The surface this antibody covers is largely helical and rich in aspartate and glutamate, with a few nonpolar side chains and a short loop among them. It belongs to a bacterial DUF433 domain-containing protein.

Target sequence: MTLLDRITVNPLQCGGRPCIRGMRIRVSDVLDLLGAGVEVDEILSDYPDLEREDIHAALLWASRYVNHPRLSA

Starting antibody Fv: VH: QVQLVQSGAEVKKPGASVKVSCKAFGYTYDNYLIHWVRQAPGQGLEWVGWIFHSSGITKYAQKFQGRVTMTRDTSISTAYMELSRLRSDDTAVYYCARQEFIGEKKYLAVWGQGTMVTVSS VL: DIQMTQSPSSVSASVGDRVTIACRASQDIGSKLNWYQQRPGKAPQLLIYAADILHSGVPSRFSGSGSGTDFTLTINSLQPEDFATYYCQQYVRGRWTFGGGTKLEIK

Every structure and outcome here comes from computation, and none has been measured. Antibody residues carry H: for the heavy chain or L: for the light chain and are numbered sequentially along each. Target residues have no prefix. Each mutant is compared with the parent sequence, meaning the best design up to that point.

## Aspartate at L:94

In which direction does L:p.Gly94Asp shift affinity for the target?

Downward: predicted affinity drops, and the starting design remains the parent sequence. Neither version of this CDR-L3 position yields a reliable model of the complex, so there are no contacts to explain the difference.

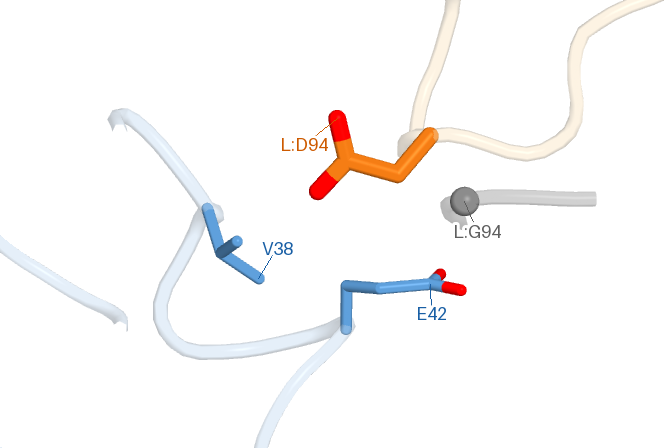
L:p.Gly94Asp is shown with target Val38 and Glu42, with the old residue in gray, the new one in orange and the target's residues in blue. These views use one predicted model apiece and draw its polar contacts as dashes; only those that persist from model to model count as bonds in the text.

## Asparagine at L:94

Is L:p.Gly94Asn a change I'd regret ordering?

Probably, as modelled binding gets worse. The antibody still cannot be placed with confidence, and glycine stays. Since a neutral amide also loses ground, negative charge alone is unlikely to account for both results.

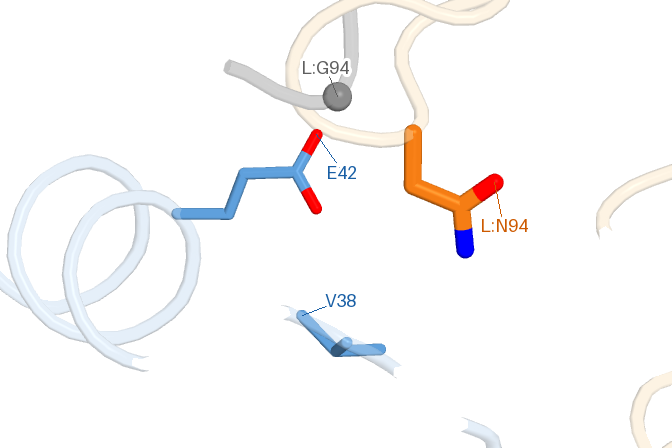
L:p.Gly94Asn is shown with target Val38 and Glu42.

## Lysine at H:55

Would H:p.Ser55Lys make the binder better?

Probably, yes: predicted binding improves. Where the serine version has no dependable pose, this mutant settles onto the target. Its CDR-H2 lysine lies against Asp29 and Asp32, forms salt bridges with both and hydrogen-bonds to Ser28. A long, positive side chain suits these helical carboxylates, apparently enough to outweigh the like charge of nearby Arg26. The change joins the parent sequence.

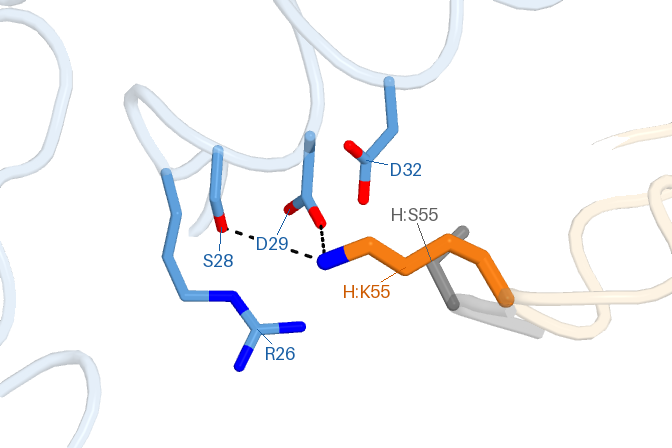
H:p.Ser55Lys is shown with target Arg26, Ser28, Asp29 and Asp32.

## Glutamine at H:55

Does H:p.Lys55Gln improve complementarity with the target?

No, computed binding is far worse, and the complex loses its well-defined arrangement. Glutamine offers much of lysine's length and can donate hydrogen bonds, but it cannot form salt bridges with Asp29 and Asp32. That points to the charge as important, and lysine is retained.

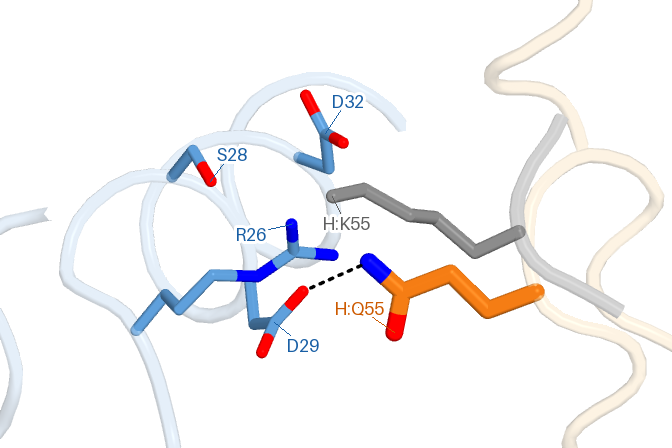
H:p.Lys55Gln is shown with target Arg26, Ser28, Asp29 and Asp32.

## Asparagine at H:55

Would H:p.Lys55Asn be a step backward?

Yes, binding is expected to weaken, so lysine stays. Again no trustworthy pose emerges. Serine, glutamine and asparagine are all polar but neutral, which suggests that hydrogen bonding alone is too little for this acidic patch.

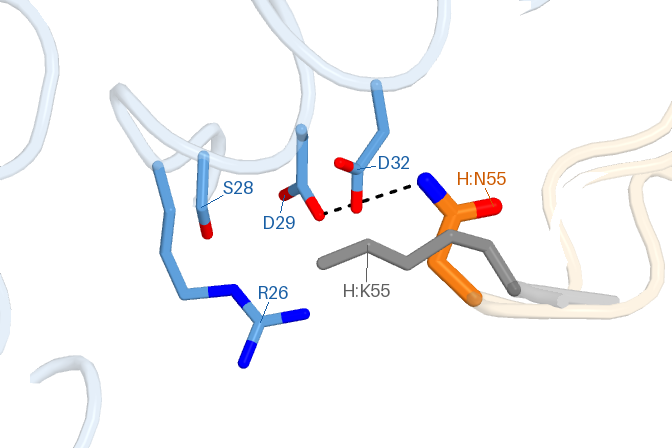
H:p.Lys55Asn is shown with target Arg26, Ser28, Asp29 and Asp32.

## Alanine at L:94

Which way does L:p.Gly94Ala move affinity?

Sharply downward, by prediction. In the parent sequence the glycine only grazes Glu42, yet adding a methyl group leaves the antibody's placement uncertain. So faint a contact does not explain the loss. CDR-L3 may need a backbone shape that glycine adopts easily, or may lack room for a side chain. Either would fit all three replacements, and glycine is kept.

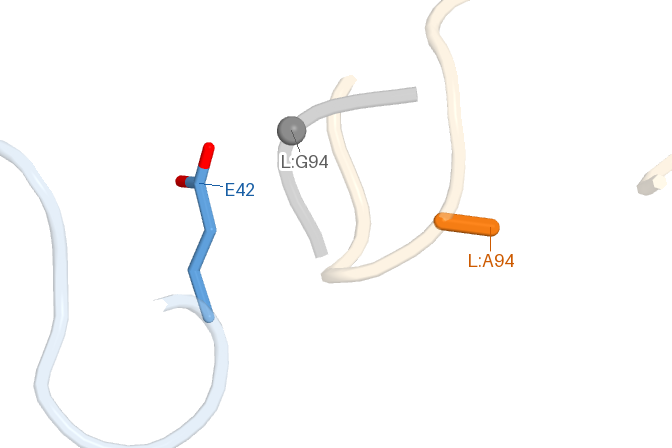
L:p.Gly94Ala is laid onto the parent sequence's pose, with target Glu42.

## Tryptophan at H:101

Would I regret ordering H:p.Phe101Trp?

Probably, because predicted binding declines. This CDR-H3 phenylalanine rests on Ala36 and Gly37, where a target helix gives way to a loop. Tryptophan keeps both contacts and reaches Gly35 too, so lost contact is not the explanation. Its larger ring may fit less comfortably, and phenylalanine stays.

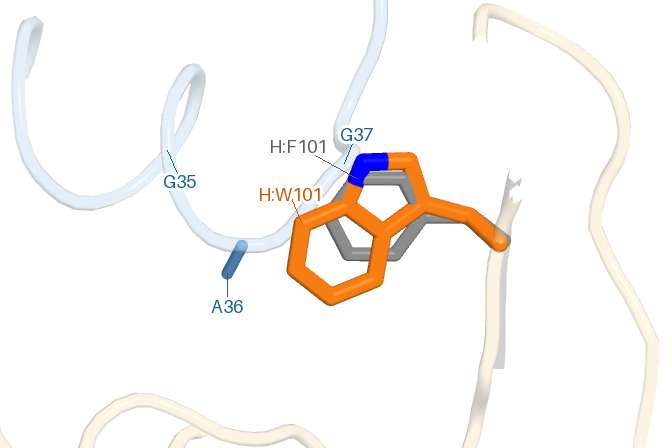
H:p.Phe101Trp is shown with target Gly35, Ala36 and Gly37.

## Leucine at L:93

Would L:p.Arg93Leu make for a better binder?

Probably, yes: modelled binding strengthens. The CDR-L3 arginine merely brushes Glu42 and Ser45, whereas leucine sits against Asp41 and Ser45. Even on an acidic helix, a compact side chain that packs seems more useful than a flexible positive one without a firm partner. Leucine is carried forward alongside H:Lys55.

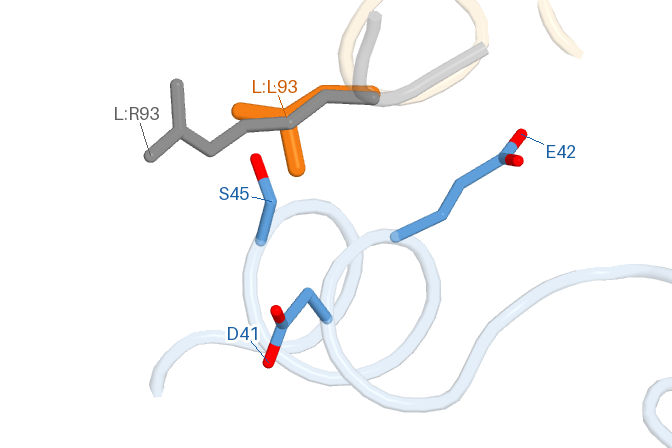
L:p.Arg93Leu is shown with target Asp41, Glu42 and Ser45.

## Tyrosine at H:101

Does H:p.Phe101Tyr improve the fit at the interface?

No, computed binding is about the same. The ring still covers Ala36 and Gly37, and tyrosine adds a hydrogen bond to the backbone of Gly35. That bond may only repay the cost of taking the hydroxyl out of water. The parent sequence keeps phenylalanine.

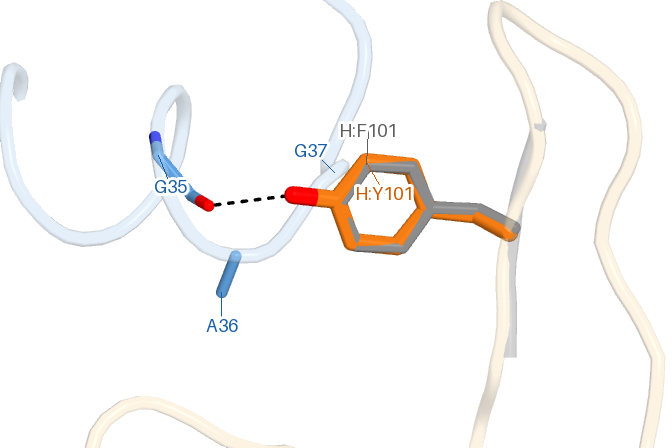
H:p.Phe101Tyr is shown with target Gly35, Ala36 and Gly37.

## Tyrosine at L:93

Would L:p.Leu93Tyr set this binder back?

Yes, predicted binding worsens, and leucine remains. Tyrosine meets the same residues, Asp41 and Ser45, so the contacts do not distinguish the two. A long, rigid ring may simply match this side of the helix less well.

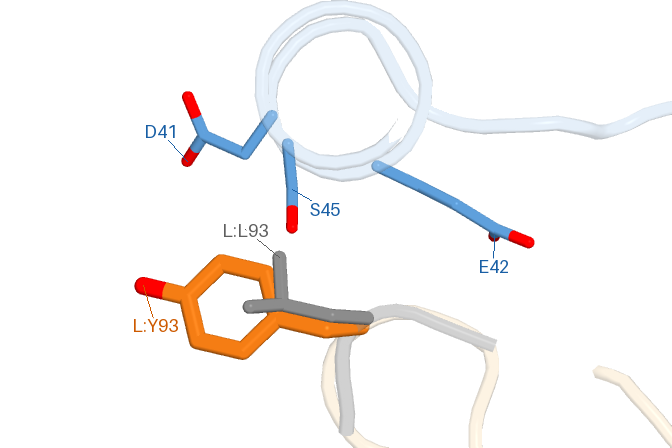
L:p.Leu93Tyr is shown with target Asp41, Glu42 and Ser45.

## Threonine at H:101

In which direction does H:p.Phe101Thr push affinity?

Downward, according to the prediction. Threonine holds on to Gly37 but loses Ala36. These small target residues leave their backbone accessible to a flat ring, and a short, branched side chain probably covers too little of it. The change is dropped.

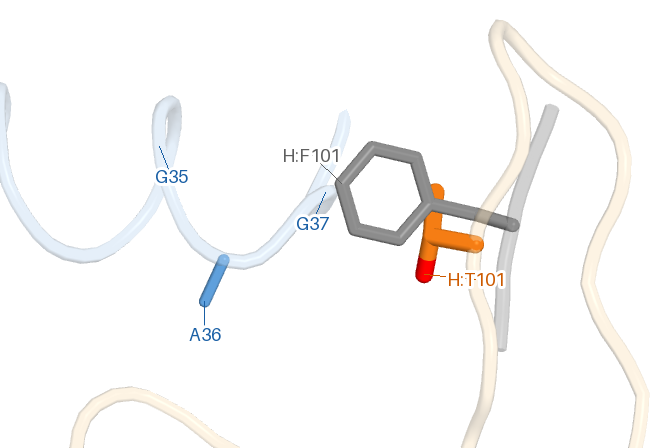
H:p.Phe101Thr is shown with target Gly35, Ala36 and Gly37.

## Leucine at L:95

Is L:p.Arg95Leu a mutant I'd be sorry to order?

Not really, as expected binding is roughly unchanged. Neither arginine nor leucine at this CDR-L3 position makes a consistent contact with the target in this background, which plausibly explains the indifference. Arginine stays in the parent sequence.

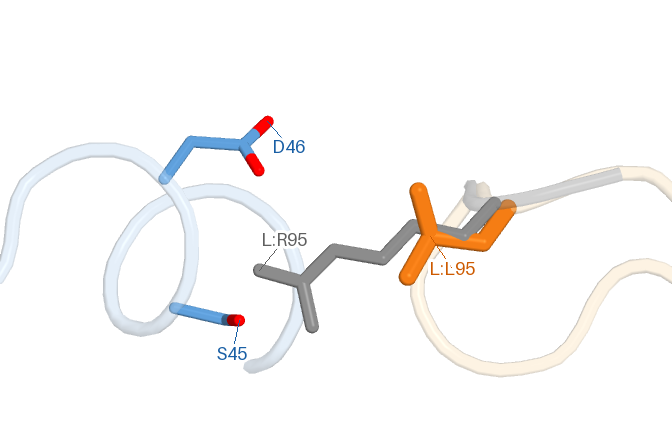
L:p.Arg95Leu is shown with target Ser45 and Asp46.

## Leucine at H:52

Would H:p.Phe52Leu improve the binder?

Probably, yes, and the predicted gain is large. Phenylalanine in this CDR-H2 position touches target Asp32, Leu33 and Ala36, while leucine touches only Asp32 and Leu33. Around it, however, H:Asn31 now presses against Asp32 and hydrogen-bonds to its backbone, and the antibody's own H:Leu33 meets Ala36. H:Lys55 gives up its salt bridge with Asp32.

The smaller hydrophobic side chain seems to let CDR-H1 close onto the helix, more than making up for the lost bridge. This mutant becomes the parent sequence.

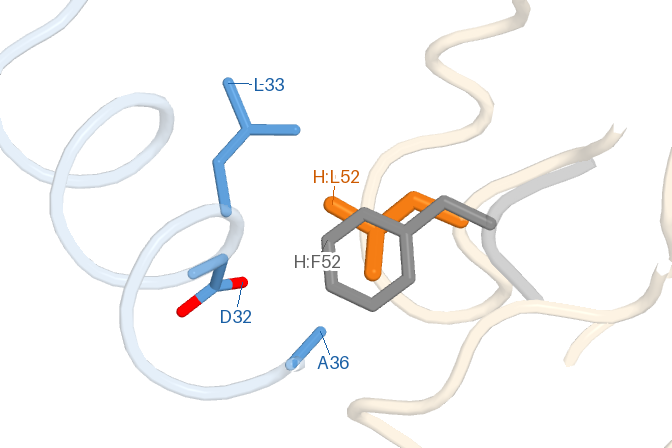
H:p.Phe52Leu is shown with target Asp32, Leu33 and Ala36.

## Isoleucine at H:52

Does H:p.Leu52Ile make the surfaces more complementary?

No, modelled binding falls steeply. Isoleucine contacts target Leu33 and Ala36 but leaves Asp32. H:Lys55 regains its bridge to Asp32, yet that aspartate loses its packing with H:Asn31 and its hydrogen bond from H:Ser54, and H:Trp50 parts from target Leu33. The two isomers are equal in size, so branching closer to the backbone probably disturbs the neighbors. Leucine is retained.

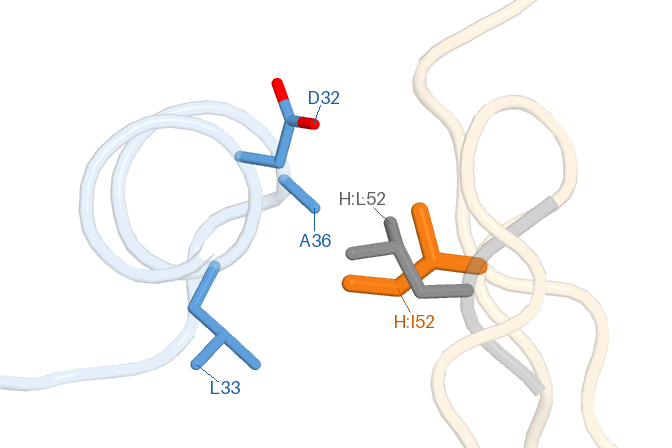
H:p.Leu52Ile is shown with target Asp32, Leu33 and Ala36.

## Arginine at H:52

Is H:p.Leu52Arg a step backward?

Yes, a large one in predicted binding, and leucine stays. Arginine might seem a natural partner for Asp32, but the mutant has no credible bound arrangement. A bulky, charged group is presumably hard to bury beside target Leu33.

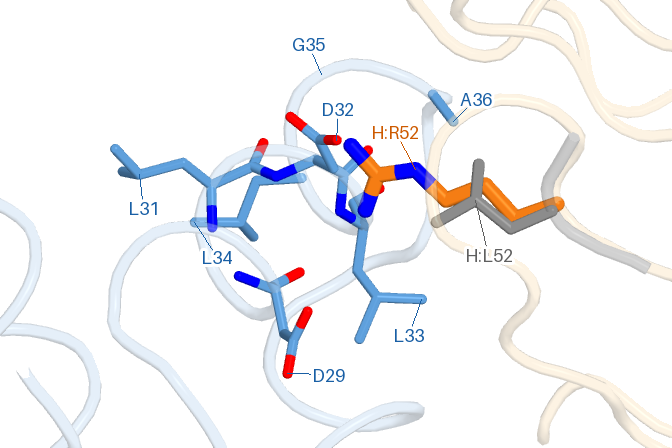
H:p.Leu52Arg is laid onto the parent sequence's pose, with target residues including Asp29, Asp32, Leu33 and Ala36.

## Alanine at H:52

Which way does H:p.Leu52Ala shift affinity?

Far downward, as computed. Alanine makes no lasting contact with the target, the antibody shifts position, and the salt bridges from H:Lys55 to Asp29 and from H:Lys106 to Glu39 disappear. A methyl group appears too small to brace the interface against Asp32 and Leu33. The parent sequence stands.

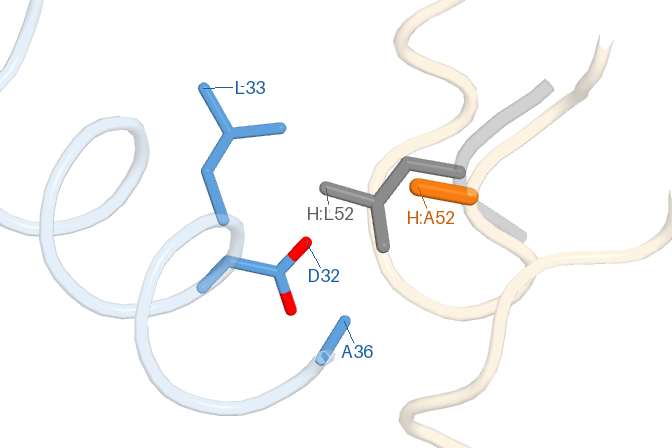
H:p.Leu52Ala is shown with target Asp32, Leu33 and Ala36.

## The best design

Which sequence comes out on top?

It is H:p.Phe52Leu + H:p.Ser55Lys + L:p.Arg93Leu, which has a confidently modelled interface and is predicted to bind far better than the starting design.

Its sequence is: VH: QVQLVQSGAEVKKPGASVKVSCKAFGYTYDNYLIHWVRQAPGQGLEWVGWILHSKGITKYAQKFQGRVTMTRDTSISTAYMELSRLRSDDTAVYYCARQEFIGEKKYLAVWGQGTMVTVSS VL: DIQMTQSPSSVSASVGDRVTIACRASQDIGSKLNWYQQRPGKAPQLLIYAADILHSGVPSRFSGSGSGTDFTLTINSLQPEDFATYYCQQYVLGRWTFGGGTKLEIK

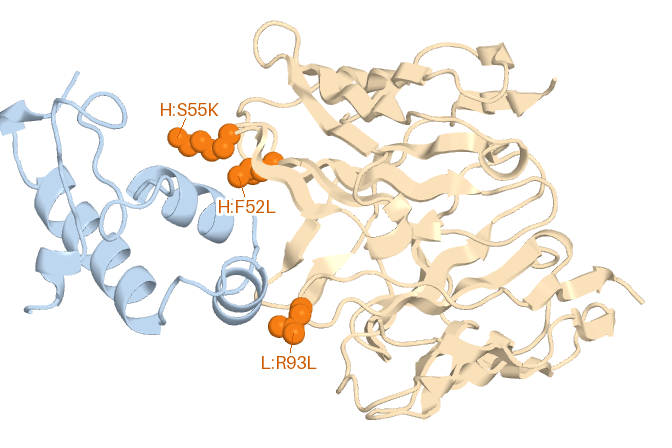
The whole final complex is shown with the target in pale blue, the binder in pale orange and the side chains that differ from the start as orange spheres.

What does this target want from a binder?

The predictions favor close hydrophobic packing bordered by well-placed positive charges. CDR-H2 carries much of the interface. It does best with leucine at H:52 against target Asp32 and Leu33, and with lysine at H:55 pairing with Asp29 and hydrogen-bonding to Ser28. Elsewhere, the models prefer phenylalanine or tyrosine at H:101 over Ala36 and Gly37, leucine at L:93 against Asp41 and Ser45, and glycine at L:94.

Other positions support the final model but are untested by any mutant. H:Trp50 and H:Ile57 lie against target Leu33, H:Leu33 covers Ala36 and Val38, and H:Asn31 and H:Ser54 hydrogen-bond to Asp32. H:Lys59 pairs with Glu42 and Asp46, while H:Lys106 and L:Lys32 pair with Glu39, despite the like charge of H:Glu104 nearby. L:Arg95 also forms a salt bridge with Asp46 in this model, so its earlier tolerance of leucine may not carry over.

The predictions argue against neutral polar residues at H:55, replacing the glycine at L:94, tyrosine at L:93, and tryptophan or threonine at H:101. At H:52, the larger, smaller, charged and differently branched alternatives all trail leucine. Acidic as this surface is, the models favor positive charge where it reaches a carboxylate without disturbing the packing around it.